# Shaping a minibinder against an NAD(P)H-dependent oxidoreductase

The starting design is a 63-residue minibinder that rests a β-sheet, a loop and a helix against an NAD(P)H-dependent oxidoreductase from a Verrucomicrobiota bacterium. The structures and outcomes described here are all computational predictions, and none has been tested by experiment.

Target sequence: MSYLLAISGHPNKFSRPGFLLQALARHLYPYQIELKAAYAIDFKPEAPEAPARLNDLVGLIRNARGIFLLAPVPKEDWIGSLKTLHDHLPDRVFQYKPVLVVGSGGFVGEMQDLERSLAPNLERLAAHLSLASVHVGVKNWDFVGDQPPSLTVGTEARLADAIRRFCGQAAEAVRLSEAA

Starting binder sequence: LNTPNRIEFYLDDMLIKLKKIGKLWNVSFIDKKGNEDTIELKSPLPPEKATKLAKWPYEQNYA

Structure prediction before any mutation:
Amino acid sequence: MSYLLAISGHPNKFSRPGFLLQALARHLYPYQIELKAAYAIDFKPEAPEAPARLNDLVGLIRNARGIFLLAPVPKEDWIGSLKTLHDHLPDRVFQYKPVLVVGSGGFVGEMQDLERSLAPNLERLAAHLSLASVHVGVKNWDFVGDQPPSLTVGTEARLADAIRRFCGQAAEAVRLSEAA
Amino acid sequence: LNTPNRIEFYLDDMLIKLKKIGKLWNVSFIDKKGNEDTIELKSPLPPEKATKLAKWPYEQNYA
């Protein structure tokens, strides 16, 4: 069974980062493709098990049809666990895979800074960005009631459109890799 | 500082200002560079709940 892989660079797995993974899964429901998750905070390069964990992650990436990168904004948080993980990944590991960056937090200018800081690593990893990154900043949340907030209607629509294009690119990438 | 209609605090380097306008809270988020976004909480809330919700977009250090 094919799957998509979300790689989260957030410093925690709950609250906002967990909500965003659930939002991705909701928008993927019409495509009936599994979404798996990996977390940069779980990779400790000094740990004795780090080579085995890296090898398992590389296998997950290579078997995935496409990659979501869930990146914290501002970029200082990105330089932590997510950059450390990316620095250890083999060259060209994202070859033939669309990559969609979803930036969360911060301001639009900080999202642009994040995108610039990611570009060298994404080029080394041979990522094919499927479209412009999606930014979920403070204005993208709808605060109705005293419950955890929801994404605004416009943000949900933008995410749905980004996922539609990404899934089309993932299907195209599979055809191209099978023909080669 | 805190009054019934105004609350200010820092979350890391982000200044968060809540101002009650009528029955609803407006929340401003101001970074070190002076960039500012403002949102409205769309239900009447007591100050404690409004403060908790205002932290949602920037609570990246939640353990």
């Amino acid at each position: 069974m094919s799957y998509l892989l979300a790689i989260s660079g957030h410093p925690n797995k709950f609250s906002r980062p967990g909500f965003l993974l659930q939002a991705l899964a909701r928008h993927l429901y019409p495509y009936q493709i599994e979404l798996k998750a990996a977390y940069a905070i779980d990779f400790k390069p000094e740990a004795p098990e780090a080579p085995a964990r890296l090898n398992d992650l590389v296998g997950l990436i290579r078997n995935a049809r496409g990659i979501f990168l869930l990146a914290p904004v501002p970029k200082e948080d990105w330089i932590g666990s997510l950059k450390t993980l990316h620095d250890h990944l083999p060259d060209r590991v994202f070859q033939y895979k669309p990559v969609l960056v979803v930036g969360s937090g911060g301001f639009v200018g900080e999202m642009q800074d994040l995108e610039r800081s990611l570009a060298p690593n994404l080029e080394r990893l041979a990522a094919h960005l499927s479209l412009a990154s999606v930014h979920v900043g403070v204005k993208n949340w709808d605060f109705v009631g005293d419950q955890p907030p929801s994404l605004t209607v416009g943000t949900e629509a933008r995410l749905a459109d980004a996922i539609r294009r990404f899934c089309g690119q993932a299907a195209e990438a599979v055809r191209l890799s099978e023909a080669a | 500082l805190n009054t019934p209609n105004r609350i200010e605090f820092y979350l890391d380097d982000m200044l968060i200002k809540l101002k009650k306008i009528g029955k609803l809270w407006n929340v401003s988020f101001i970074d070190k560079k002076g960039n500012e976004d403002t949102i409205e909480l769309k239900s009447p809330l007591p100050p404690e709940k409004a403060t908790k919700l205002a932290k949602w977009p920037y609570e990246q250090n939640y353990a």

On the binder's sheet, M14, D31, N35 and D37 gather around the target's F107, while F29 and I39 lie against its V138. Binder D37 also forms a salt bridge with target K139, and binder D31 sits near the like-charged target E110.

In the binder's loop, K42 makes a salt bridge with target D142 and a backbone hydrogen bond with target F143. From the binder's helix, W56 and P57 meet the target's R16, W141 and F143, and Y58 reaches its G106.

Each trial makes substitutions in the current lead, the best design so far, and is compared with it.

## Trial 1: L41W and Y58Q

Together, L41W and Y58Q are expected to reduce affinity. Beforehand, L41 rests on target F143, while Y58 lies against target G106 and V138 and hydrogen-bonds to the G106 backbone. The variant cannot be placed reliably, so its contacts are unknown. Tryptophan may crowd the loop, or glutamine may be a poor replacement for an aromatic ring, but the trial cannot separate the two. The starting design remains the current lead.

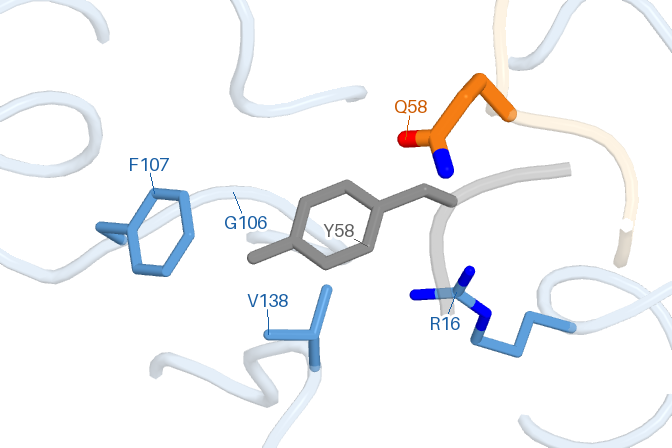
Y58Q near target R16, G106, F107 and V138, with the old side chain in gray, the new one in orange and target residues in blue. Here and below, any dashes link polar atoms that lie close in one sampled model; only those that persist from model to model count as bonds in the text.

## Trial 2: E40Q and E59K

The pairing of E40Q with E59K is expected to enhance affinity. Position 40 only grazes target F143 before and after. In the helix, E59 brushes target R16, whereas K59 has no lasting contact.

The binder shifts, however. Its K42 now leans on target F143, and its Q60 and N61 gain backbone hydrogen bonds with target R16 and G106, respectively. The salt bridges to target K139 and D142 disappear, as does the packing of binder L41 on F143. The benefit may come from this new seating, though neither substitution can be credited alone. Both are carried forward.

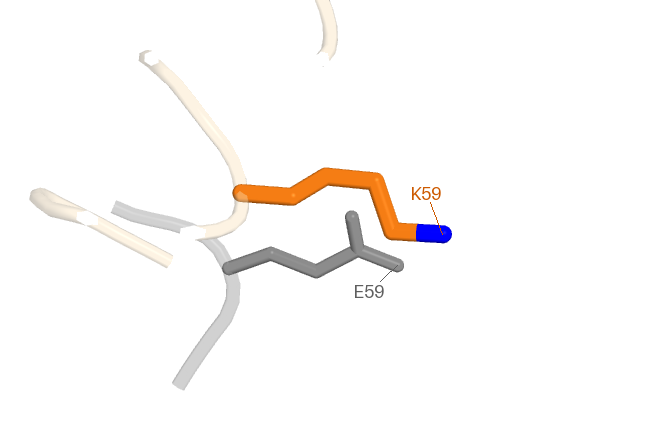
E59K, with no target residue close enough to be drawn.

## Trial 3: F29N

F29N is expected to reduce affinity sharply. The phenylalanine lies against target V138, and with asparagine there is no trustworthy model of the complex. A small polar amide probably covers valine poorly, and removing the ring may also unsettle the binder's own sheet. F29 stays.

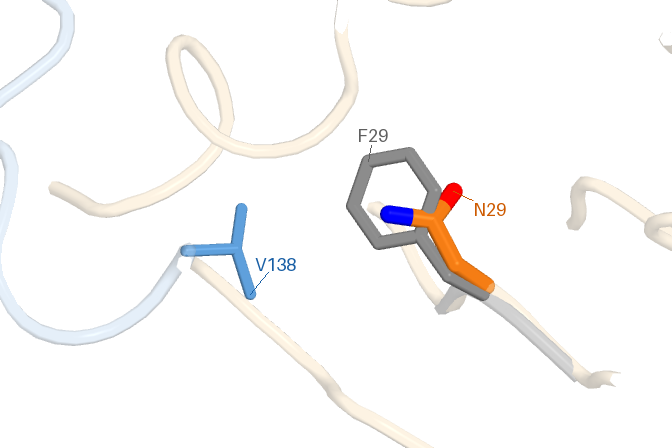
F29N beside target V138, with the variant laid onto the earlier design's pose.

## Trial 4: N61H

N61H is expected to enhance affinity. In the helix, N61 touches target G105 and V138 and hydrogen-bonds with the target at R16, G106 and V138. H61 nestles among target F19, S104, G105, G137, V138 and W141, hydrogen-bonding to W141 and the V136 backbone. Histidine offers both a flat ring and polar nitrogens, which plausibly suits a site lined with aromatics and exposed backbone.

Elsewhere, binder D12 gains a salt bridge with target K75, and binder L41 and S43 settle against target F143 and G145. The binder's Q60 loses its bond to R16, and its Y62 lifts off G106 and F107. N61H joins the current lead.

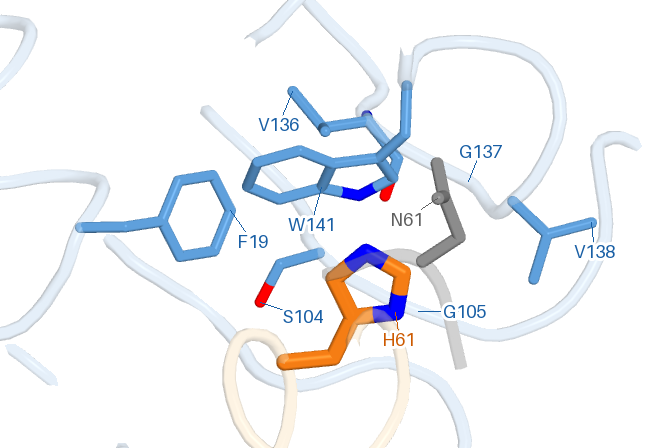
N61H among target F19, S104, G105, V136, G137, V138 and W141, with the old binder laid onto the new pose.

## Trial 5: K42T

A large reduction in affinity is expected from K42T. K42 pairs its backbone with that of target F143 and rests on target V144, while the threonine variant yields no dependable pose. Threonine is short and branches close to the backbone, so it may disfavor the loop shape that this pairing needs. The lysine is kept.

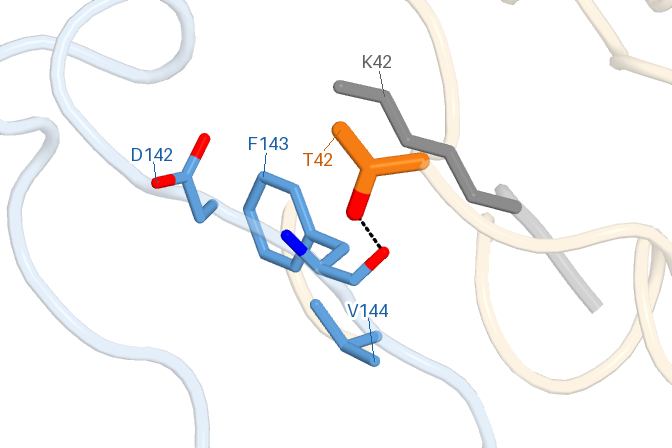
K42T beside target D142, F143 and V144.

## Trial 6: P57I

P57I is expected to enhance affinity. The proline touches target V138, W141 and F143, whereas isoleucine keeps only F143, and the binder shifts again. Its K42 now rests on target D142, its W56 meets F143, and its Q60 recovers the backbone bond to R16. The D12 salt bridge with target K75 goes, and binder F29 and L41 ease away from V138 and F143.

The local contacts alone do not explain the gain. Proline constrains the backbone and lacks an amide hydrogen, so replacing it may let the helix sit more comfortably. This variant becomes the current lead.

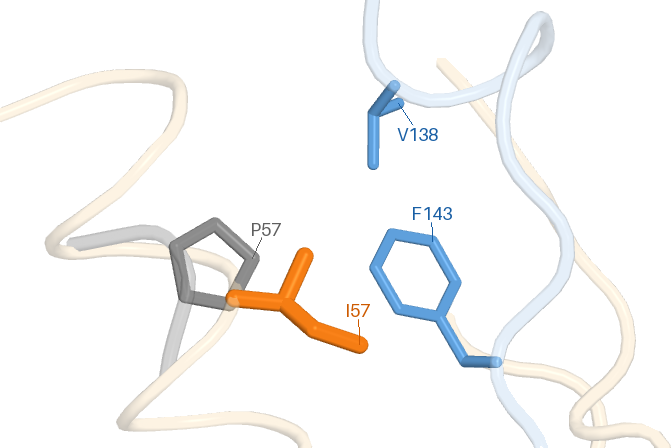
P57I near target V138 and F143, with the old binder laid onto the new pose.

## Trial 7: L1S

L1S is expected to leave affinity about the same. Neither leucine nor serine at the binder's N-terminus stays in contact with the target, which fits the lack of an effect. It is not adopted.

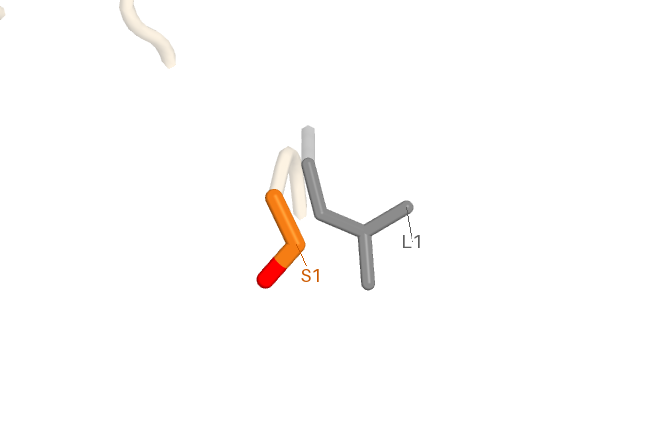
L1S, with no target residue near enough to appear.

## Trial 8: K59E

No appreciable change in affinity is expected from K59E. Neither side chain holds on to the target. Since this restores the original glutamate, the lysine introduced in trial 2 appears dispensable, at least in the present background. The current lead retains K59.

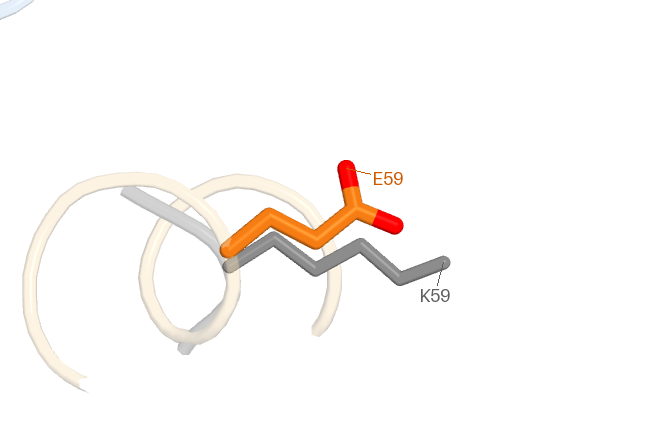
K59E, with no target residue within drawing range.

## Trial 9: K42R

For K42R, the expected affinity is essentially unchanged. Arginine preserves the lysine's contact with target D142 and its backbone bond with F143. It adds a salt bridge to D142 and packing on F143 and V144. These extras bring no evident benefit, perhaps because an exposed ion pair does little more than replace interactions with water. K42 remains.

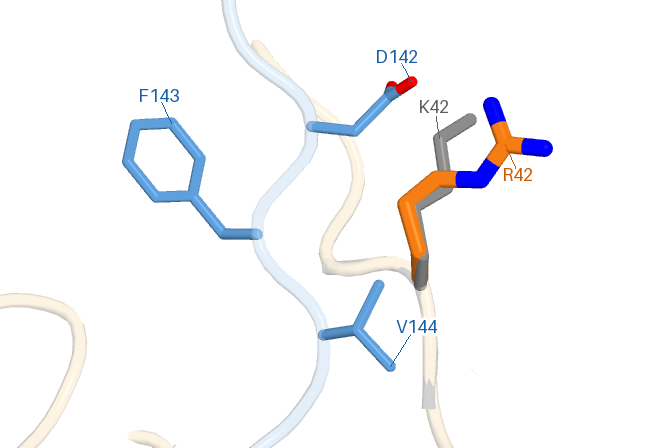
K42R alongside target D142, F143 and V144.

## Trial 10: Y62H

Y62H is expected to reduce affinity. In the current lead, Y62 spans target G106, F107 and V138. Histidine keeps G106 and F107 but loses V138, although binder F29 regains contact there. The smaller, more polar ring probably covers this nonpolar patch less well, and it is set aside.

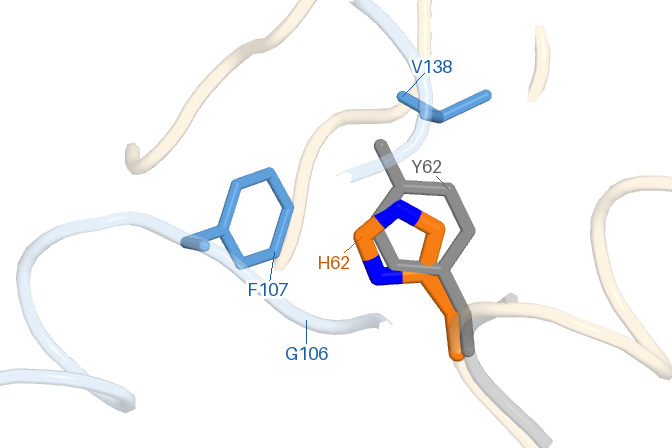
Y62H against target G106, F107 and V138.

## Trial 11: L41I and Q60L

Combining L41I with Q60L is expected to reduce affinity. Position 41 stays peripheral, with leucine skimming target F143 and isoleucine skimming F143 and G145. Q60 has a backbone hydrogen bond to target R16, while L60 lacks it and only brushes target F19.

Binder L45 gains contact with G145, but binder K42 and W56 lose their packing on D142 and F143. These losses may account for the outcome, though the cause cannot be pinned on one substitution. Neither is kept.

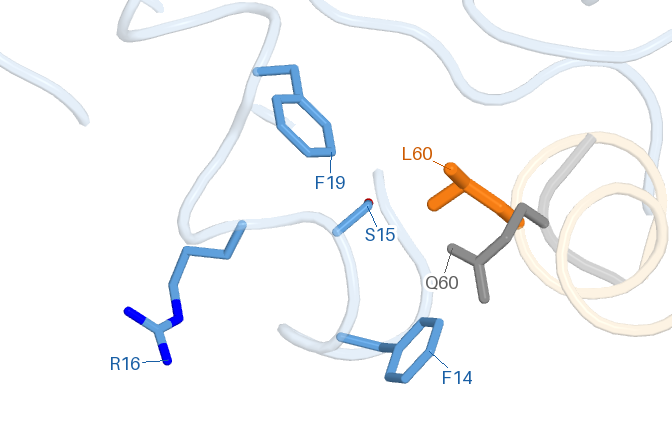
Q60L near target F14, S15, R16 and F19.

## Trial 12: Y62M

Reduced affinity is expected with Y62M. Methionine retains the tyrosine's contacts with target F107 and V138 but gives up G106. Binder Q60 and H61 also lose their backbone bonds to R16 and G106, despite added packing of F29 on V138 and of H61 on F19 and F143.

Histidine and methionine each cover only part of the patch, suggesting that it takes a broad ring to bridge it. Y62 stays.

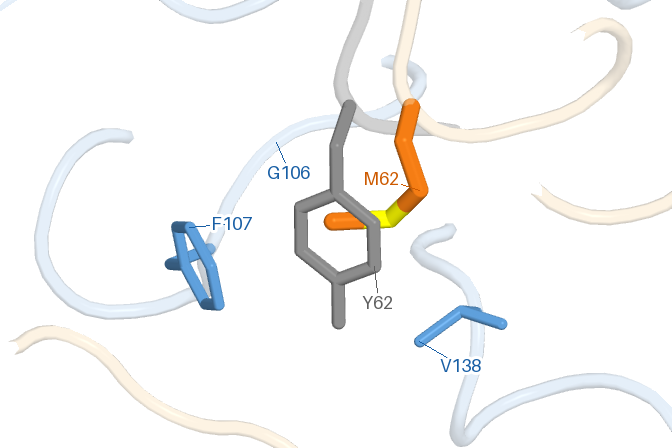
Y62M against target G106, F107 and V138.

## Trial 13: E36L and D37E

E36L and D37E are jointly expected to reduce affinity. Position 36 hardly reaches target F107 with either side chain. E37 keeps the aspartate's contacts with target F107, V138 and K139 and adds a salt bridge to K139. The contacts offer no explanation for the decline, and the pair is dropped.

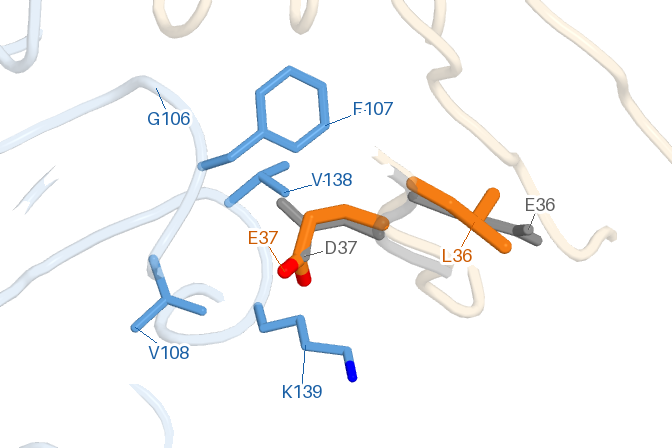
D37E and E36L near target G106, F107, V108, V138 and K139.

## Trial 14: D31Y and K42M

The variant with D31Y and K42M is expected to have reduced affinity. Y31 still lies on target F107 and removes the like-charge pairing with target E110. M42 preserves the D142 contact and F143 backbone bond, and adds packing on F143 and V144.

On contacts alone, this looks favorable. Losing the positive charge beside D142 or adding bulk at position 31 could be responsible, but neither is isolated. The current lead stands.

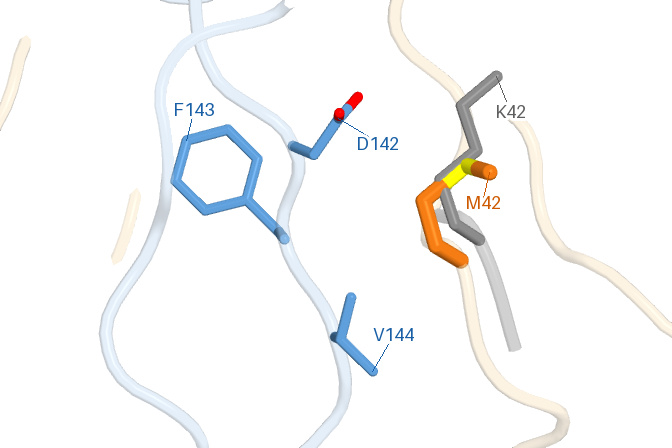
K42M next to target D142, F143 and V144.

## Trial 15: F29W and L41I

F29W with L41I is expected to have little effect on affinity. F29 only skims target F107 and V138, whereas W29 rests on V138. Position 41 grazes target F143 either way. Binder I57 gains contact with V138 as binder W56 loses F143, so the changes may offset each other. A large aromatic at position 29 seems tolerated where asparagine was not, but the pair is not adopted.

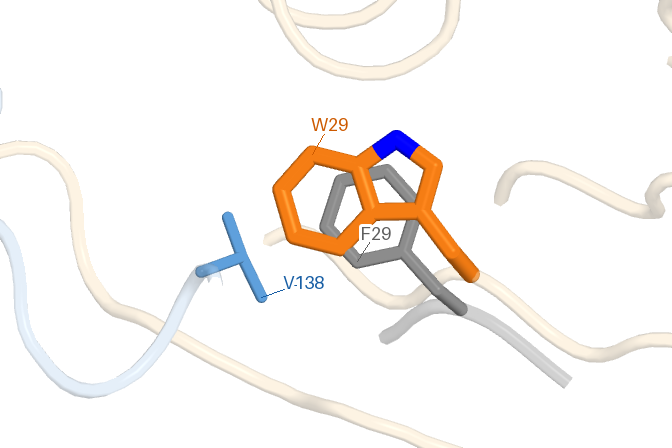
F29W beside target V138.

## The resulting design

The best design overall comes from trial 6 and carries E40Q, P57I, E59K and N61H. Its interface is modeled with confidence, and its predicted affinity is greatly enhanced over the start.

Final binder sequence: LNTPNRIEFYLDDMLIKLKKIGKLWNVSFIDKKGNEDTIQLKSPLPPEKATKLAKWIYKQHYA

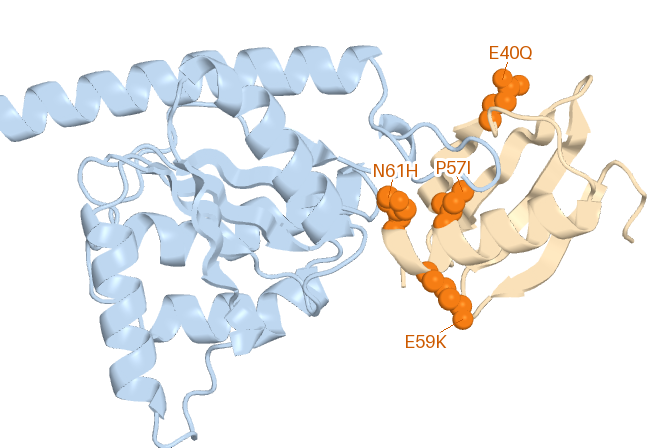
The whole final complex, with the target in pale blue, the binder in pale orange and side chains that differ from the start as orange spheres.

## What this target wants from a binder

The predictions favor covering the target's F107, V138 and F143 while hydrogen-bonding to nearby backbone. Binder M14, D31, N35 and D37 surround F107, and binder I39, W56 and I57 supply nonpolar surface for F143. In the helix, the models prefer isoleucine to proline at 57, histidine at 61 against target V138 and W141, and tyrosine at 62 across target G106, F107 and V138.

They also favor a large aromatic at binder position 29 and a long, positive side chain at 42. The backbone bonds joining binder K42, Q60 and H61 to target F143, R16 and G106, respectively, look worth preserving, while binder positions 1 and 59 appear permissive.

The predictions argue against asparagine at 29, threonine at 42, and histidine or methionine at 62. They give little reason to chase salt bridges, since variants that add one to target D142 or K139 show no expected gain in affinity.